# Nanobody mutations against a Regulator of ribonuclease activity B domain-containing protein

The target is a Regulator of ribonuclease activity B domain-containing protein from Burkholderiales.

Target sequence: MRKIIVAMAVLFLSTAYADRDALVIQALIANGSDTSKVHEIDFFLDFENLTQANVVAESMESQGFSVKVFENEDQTATIEAKKSLIPTLDNIHRISSYLDKLTTKHGGSYDGWGTEIVE

Starting nanobody: QVQLVESGGGLVQAGGSLRLSCAASGSTKPMAEMGWYRQAPGKQREVVATSTSGGSINYADSVKGRFTISRDNDKNTVDLQMNNLKPEDTADYYCRARLNLSVGGAIFYWGQGTQVTVSS

This is the structural model for those sequences.
């Protein structure tokens, strides 16, 4: 009984802290996407200012992203970047890790990703 | 599954008006963003107008003052009132919707498109 309770608690804690990228991939599958196929994936980043965003945008373009940079009225900036890839957990994790590191270095935040359903 | 269906396209004389409508079915939540895009022959698809569920609206410069976007969050619909149409507004018009996921991330949906032709 104690082993079962501990396993259930660990499982619930694991799912409560479950990998957000894995959860998004599962949601795509549940909505009918064939995640073995190439998707055009949008990545969303926020920055304190346009200068920080432009530095990050150049780095992302060198890594094969198609990047749009927007300056907001309060002088903050956003990046909407696209890249075509098969959304495996490994592929997405590699990009998420890269973006987390890149935005942390330049005063921004990585907000996650989205895509169209591909049947 | 979410599906988007556009209607309201057609042929109109320059200076005329059309109203496009798009309904998103298959979701009980409002879309985080709905909007209209267009693609003329030989050109890239471009944004025309967008509206968030919170009421933020954006227009392409080429349509400001002539087009009005409106949405109904309860029905998950978005309309585009197009006034003072010009031949350069001729294009296929596409509805797009963004569904935010509770776990983070988003899914985007496109409609099949509706043709607008503005004759001079």
């Amino acid at each position: 009984m104690r082993k079962i309770i501990v396993a259930m608690a660990v499982l619930f804690l694991s799912t409560a802290y479950a990998d957000r990228d894995a959860l998004v991939i599962q949601a795509l599958i549940a909505n009918g996407s064939d995640t073995s196929k190439v998707h055009e994936i949008d990545f969303f980043l926020d920055f304190e200012n346009l200068t920080q965003a432009n530095v990050v945008a150049e780095s992302m373009e060198s890594q094969g992203f198609s990047v749009k940079v927007f300056e907001n009225e309060d002088q903050t900036a956003t990046i909407e970047a696209k890249k075509s890839l098969i959304p495996t957990l490994d592929n997405i994790h590699r990009i998420s890790s890269y973006l987390d590191k890149l935005t942390t270095k330049h005063g921004g935040s990585y907000d996650g990703w989205g895509t169209e359903i591909v049947e | 599954q979410v599906q988007l269906v556009e209607s309201g396209g057609g042929l109109v004389q320059a200076g005329g008006s059309l109203r496009l409508s798009c309904a998103a079915s298959g979701s009980t939540k409002p879309m985080a963003e709905m909007g209209w895009y267009r693609q003329a022959p030989g050109k890239q698809r471009e944004v025309v107008a967008t509206s968030t569920s919170g009421g933020s609206i954006n227009y392409a410069d080429s349509v400001k003052g002539r087009f009005t976007i409106s949405r109904d969050n309860d029905k998950n619909t978005v309309d585009l009132q197009m006034n003072n149409l010009k031949p350069e507004d001729t294009a296929d018009y596409y509805c797009r919707a963004r569904l935010n996921l509770s776990v983070g991330g988003a899914i985007f949906y496109w409609g099949q498109g509706t043709q607008v032709t503005v004759s001079s």

All structures and outcomes here are computed predictions, not measurements, and real binding may differ.

## G104V

G104V, in CDR3, reduces predicted binding relative to the starting nanobody, which remains the template (the best design so far). Gly104 only grazes the target's Val24, and with valine there the nanobody cannot be placed reliably. The loop may need glycine's small size or flexibility.

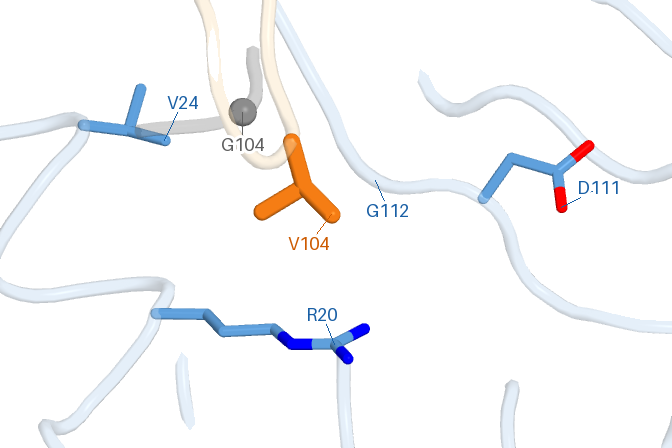
G104V near target Val24 and Gly112, with the old residue gray, the new one orange and target residues blue. Dashes in these pictures mark polar contacts in a single prediction; the description keeps to bonds found in a majority of the models.

## G105H

Predicted binding is sharply reduced by G105H, and the template stands. Gly105 in CDR3 lightly brushes target Val24 and Trp113, whereas the histidine design has no dependable binding arrangement. There is probably little room for a side chain here.

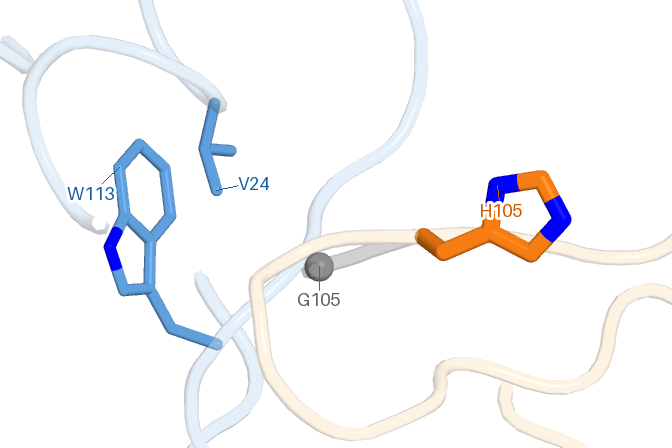
G105H beside target Val24 and Trp113.

## S56T and V103Y

S56T in CDR2 and V103Y in CDR3 leave predicted binding essentially unchanged and are not kept. Neither residue at 56 holds a steady target contact. Tyr103 rests against the target's helical Leu23 and Val24 as valine does, and binder Ile107 gains contact with target Ala27. This hydrophobic patch seems to accept a larger side chain without rewarding it.

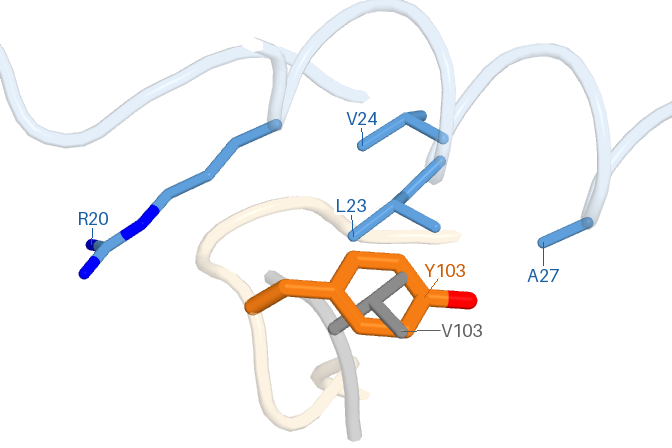
V103Y with target Leu23, Val24 and Ala27.

## F108Y and Y109V

The CDR3 pair F108Y and Y109V reduces predicted binding and is dropped. In the template, Phe108 lies against target Asp42, Phe44 and Gly114 through Glu116, and Tyr109 against target Ile117. The new design's placement is uncertain, and the effect of the added hydroxyl cannot be separated from that of the lost ring.

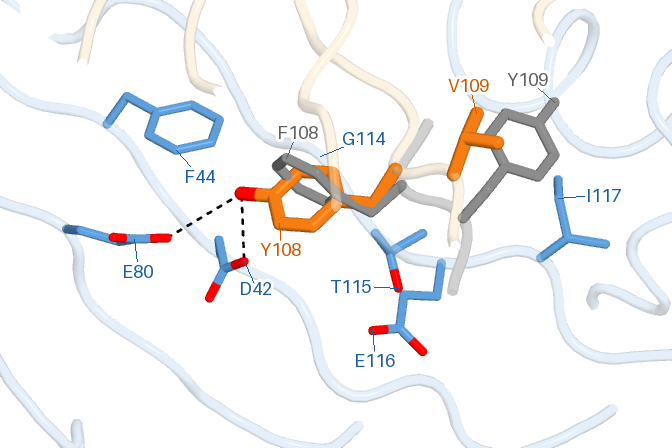
F108Y and Y109V with target Asp42, Phe44 and Ile117.

## L101W and G104R

With L101W and G104R in CDR3, predicted binding is greatly reduced, so neither is retained. In the template, Leu101 leans on target Ala27 and Gly104 skims target Val24. With both enlarged, no convincing complex forms. Crowding at 104 would agree with G104V, though tryptophan may also contribute.

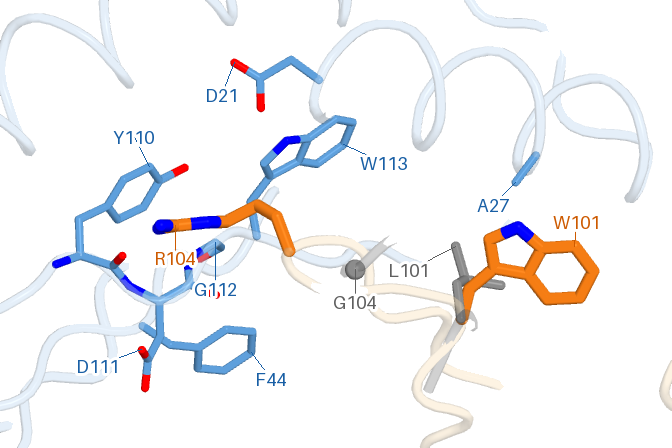
L101W and G104R laid onto the template's pose, near target Asp21, Ala27 and Trp113.

## A106S and F108S

A106S and F108S in CDR3 improve predicted binding, and this design becomes the template. The backbone hydrogen bonds persist, from binder 106 to target Trp113 and Thr115 and from binder 108 to Thr115. The phenyl ring's packing disappears, and binder Leu101 leaves target Ala27.

Binder Arg96 gains a salt bridge with target Glu80, although binder Glu33 now sits near that same negative charge. The new bridge may outweigh the lost packing, but neither mutation can be credited alone.

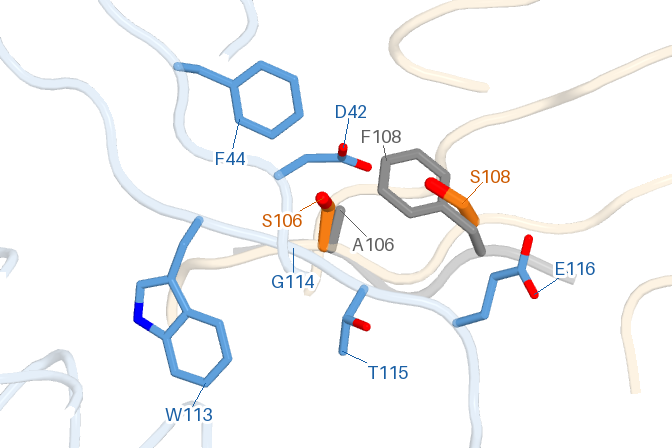
A106S and F108S with target Phe44, Trp113 and Thr115.

## S108W

S108W strongly reduces predicted binding on this template and is set aside. Ser108 bonds to target Thr115 through its backbone, while the tryptophan design has no reliable placement. The contacts do not explain why, especially as the starting design accommodates an aromatic ring here.

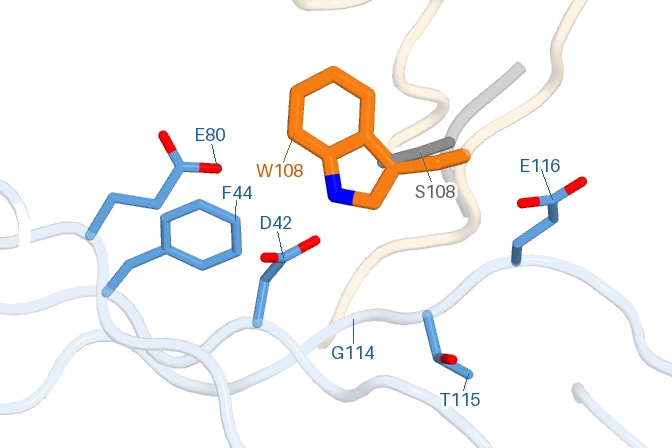
S108W among target Asp42, Phe44, Thr115 and Glu116.

## S106I

Predicted binding is greatly reduced by S106I, so serine stays. Its backbone pairs with target Trp113 and Thr115, and the isoleucine design yields no trustworthy complex. A bulky, branched side chain may keep the two backbones from approaching closely.

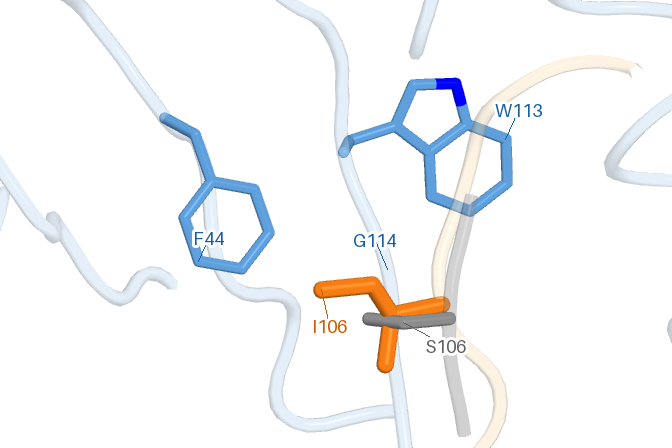
S106I near target Phe44, Trp113 and Gly114.

## L99A and S102D

Together, L99A and S102D improve predicted binding and enter the template. Neither CDR3 position touches the target steadily, before or after. Nearby, however, binder Leu101 and Val103 gain packing against target Ala27 and Val24, respectively. An indirect effect on loop shape is plausible, from either mutation or both.

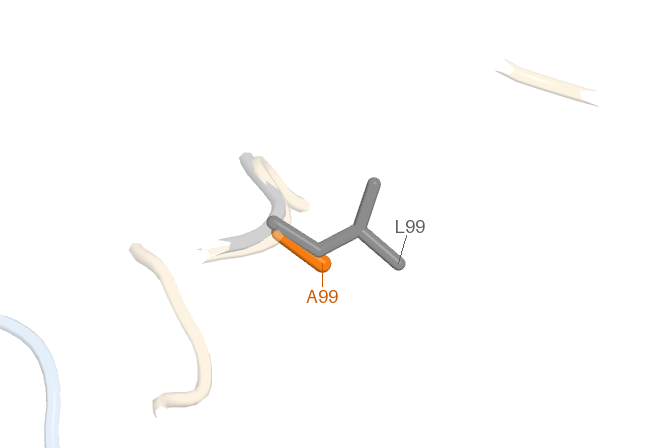
L99A, with no target residue close enough to draw.

## S106I with Ala99 and Asp102

On the updated template, S106I again reduces predicted binding severely and is discarded. Where Ser106 makes backbone bonds to target Trp113 and Thr115, isoleucine leaves the complex poorly defined. The repeat supports a local limit on space.

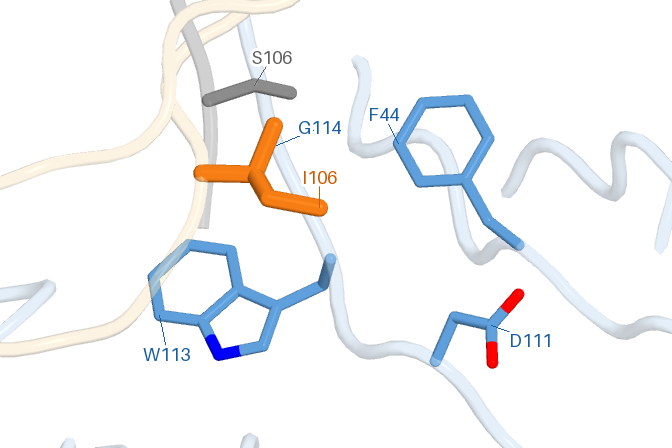
S106I with target Phe44, Asp111 and Trp113.

## S108W with Ala99 and Asp102

S108W on this template improves predicted binding and is carried forward. Trp108 keeps the backbone bond to target Thr115, adds packing against Thr115 and Glu116, and hydrogen-bonds to target Asp42. An indole offers both a broad face and an NH donor, which appears to suit this acidic site.

Binder Arg96 trades its salt bridges with target Asp42 and Glu80 for one with Glu116, and binder Leu101 loses target Ala27. In CDR2, Gly54 gains a backbone bond with target Glu73, and Ser56 meets target Phe70. Only L99A and S102D distinguish this design from the earlier S108W design, so the benefit of tryptophan depends on one or both of them.

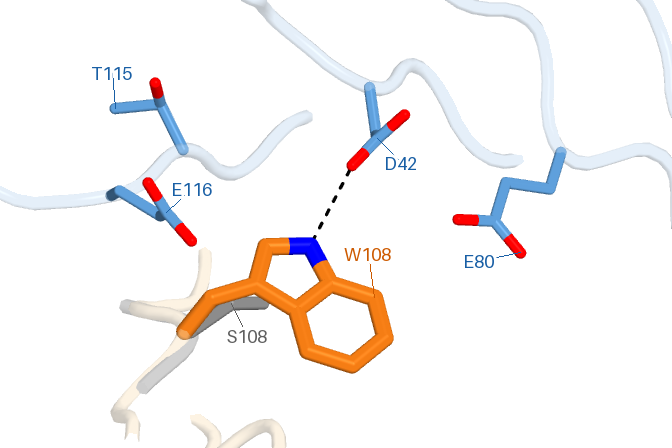
S108W with target Asp42, Glu80, Thr115 and Glu116.

## G55A and S56T

The CDR2 mutations G55A and S56T reduce predicted binding, leaving the template as it is. Position 55 loses its faint contact with target Glu73, and position 56 exchanges packing against target Phe70 for a hydrogen bond to Asn72. Binder Gly54 also loses its backbone bond to Glu73. The new bond apparently does not make up for these losses.

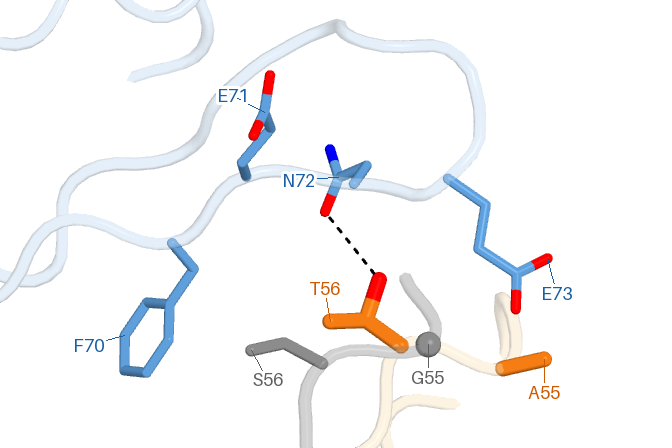
G55A and S56T beside target Phe70, Asn72 and Glu73.

## T52I and W108R

Predicted binding is reduced with T52I and W108R, and both are dropped. Position 52 in CDR2 has no steady target contact either way. Arg108 keeps the backbone bond to target Thr115 and replaces the indole's packing with salt bridges to target Glu40, Asp42 and Glu116. Binder Arg98 also bridges to Asp42.

However, binder Arg96 loses Glu116, and CDR2 loses its contacts with target Phe70 and Glu73. Matching the acidic patch with positive charge seems insufficient when other contacts give way, although T52I may share responsibility.

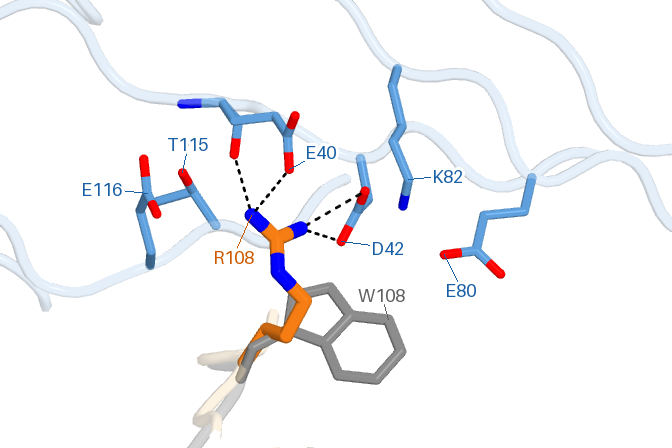
W108R near target Glu40, Asp42 and Glu116.

## G104D and S106V

G104D with S106V sharply reduces predicted binding, and the template is retained. Gly104 sits just within reach of target Val24, and Ser106 pairs with target Trp113 and Thr115. After mutation, no clear binding arrangement emerges. Either change could be responsible, since losing Gly104 and branching at 106 are each disfavored in earlier designs.

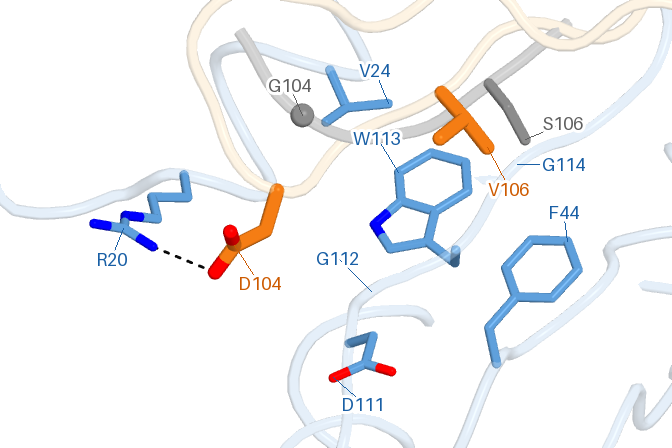
G104D and S106V with target Val24, Asp111 and Trp113.

## R98K and G105S

R98K and G105S in CDR3 greatly reduce predicted binding and are not adopted. The template's Arg98 lies against target Phe44, with Gly105 close to target Val24 and Trp113, but the new design cannot be positioned with confidence. Lysine lacks arginine's flat guanidinium group, and even serine may crowd position 105. The two effects are not separated.

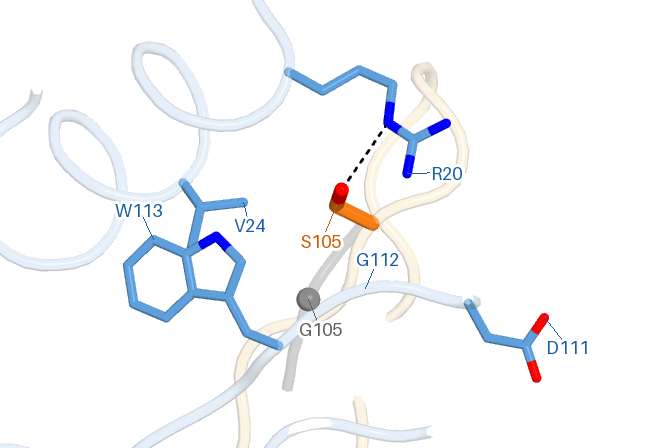
G105S near target Val24, Gly112 and Trp113.

## T52N and Y109H

Predicted binding is roughly unchanged by T52N and Y109H, so the template stays. Asn52 in CDR2 adds a hydrogen bond to target Asn72, where threonine has no steady contact. His109 in CDR3 loses tyrosine's slight touch on target Asn31. Both changes may be minor, or they may cancel.

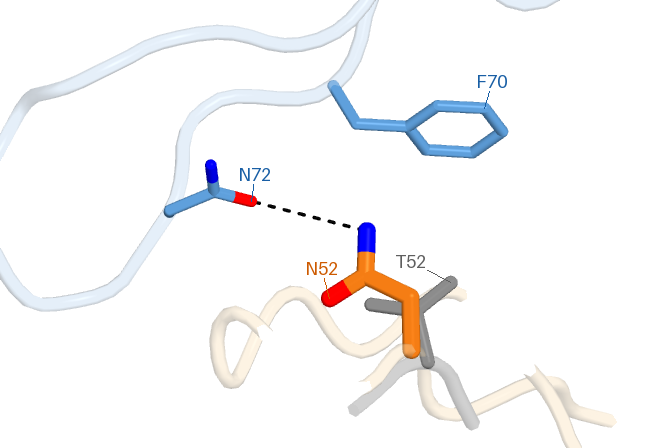
T52N beside target Phe70 and Asn72.

## E33D

E33D in CDR1 improves predicted binding and is kept. Glu33 lies close to the like-charged target Glu80, whereas Asp33 has no steady target contact. Shortening the side chain by one methylene probably eases repulsion while preserving the nanobody's charge.

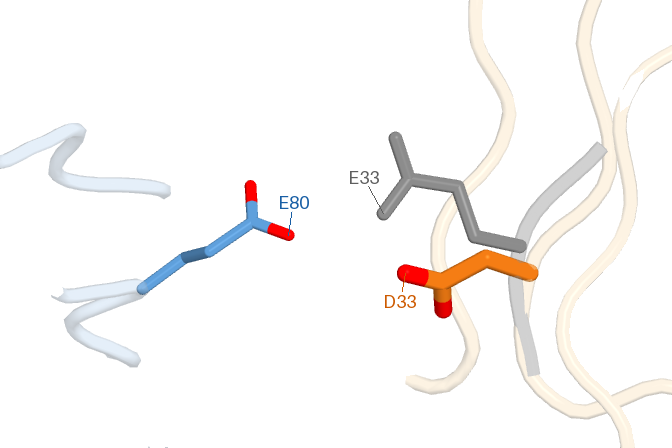
E33D with target Glu80.

## Final design

The E33D design is the best overall, with predicted binding greatly improved over the start and a confidently modelled interface. It carries E33D, L99A, S102D, A106S and F108W.

Final sequence: QVQLVESGGGLVQAGGSLRLSCAASGSTKPMADMGWYRQAPGKQREVVATSTSGGSINYADSVKGRFTISRDNDKNTVDLQMNNLKPEDTADYYCRARANLDVGGSIWYWGQGTQVTVSS

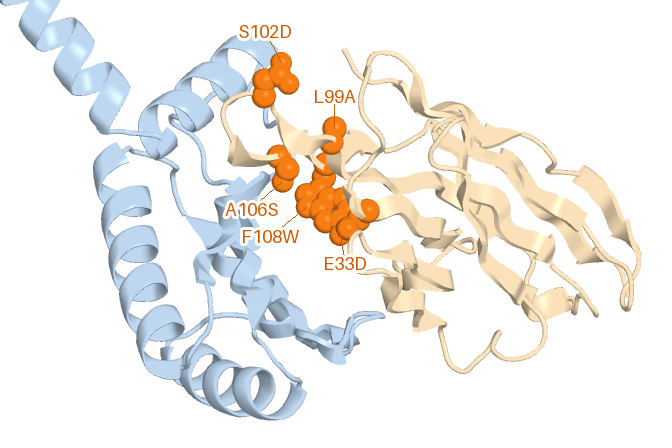
The final complex, with the target pale blue, the nanobody pale orange and the mutated side chains as orange spheres.

## What this target wants from a binder

The predictions favor a CDR3 whose backbone at 106 and 108 pairs with the target strand spanning Trp113 to Thr115. They prefer glycine at binder positions 104 and 105 and a small residue, serine or alanine, at 106. At 108, tryptophan supplies packing and a hydrogen bond to target Asp42, but it is favored only in the background carrying Ala99 and Asp102.

Around this core, the hydrophobic binder residues Val103 and Ile107 cover the target helix at Leu23, Leu28 and Asn31. Binder Arg98 lies against target Phe44, while binder Arg96 and framework Trp110 engage target Glu116. Positions 96, 107 and 110 are never mutated, so their roles rest on modelled contacts alone. CDR2 adds a backbone bond from Gly54 to target Glu73, and its compact polar Thr52, Ser56 and Asn58 gather against target Phe70.

The predictions disfavor replacing the CDR3 glycines, branching at 106, and extending an acidic side chain toward target Glu80. They also disfavor designs that gain hydrogen bonds or salt bridges while losing the CDR2 contacts.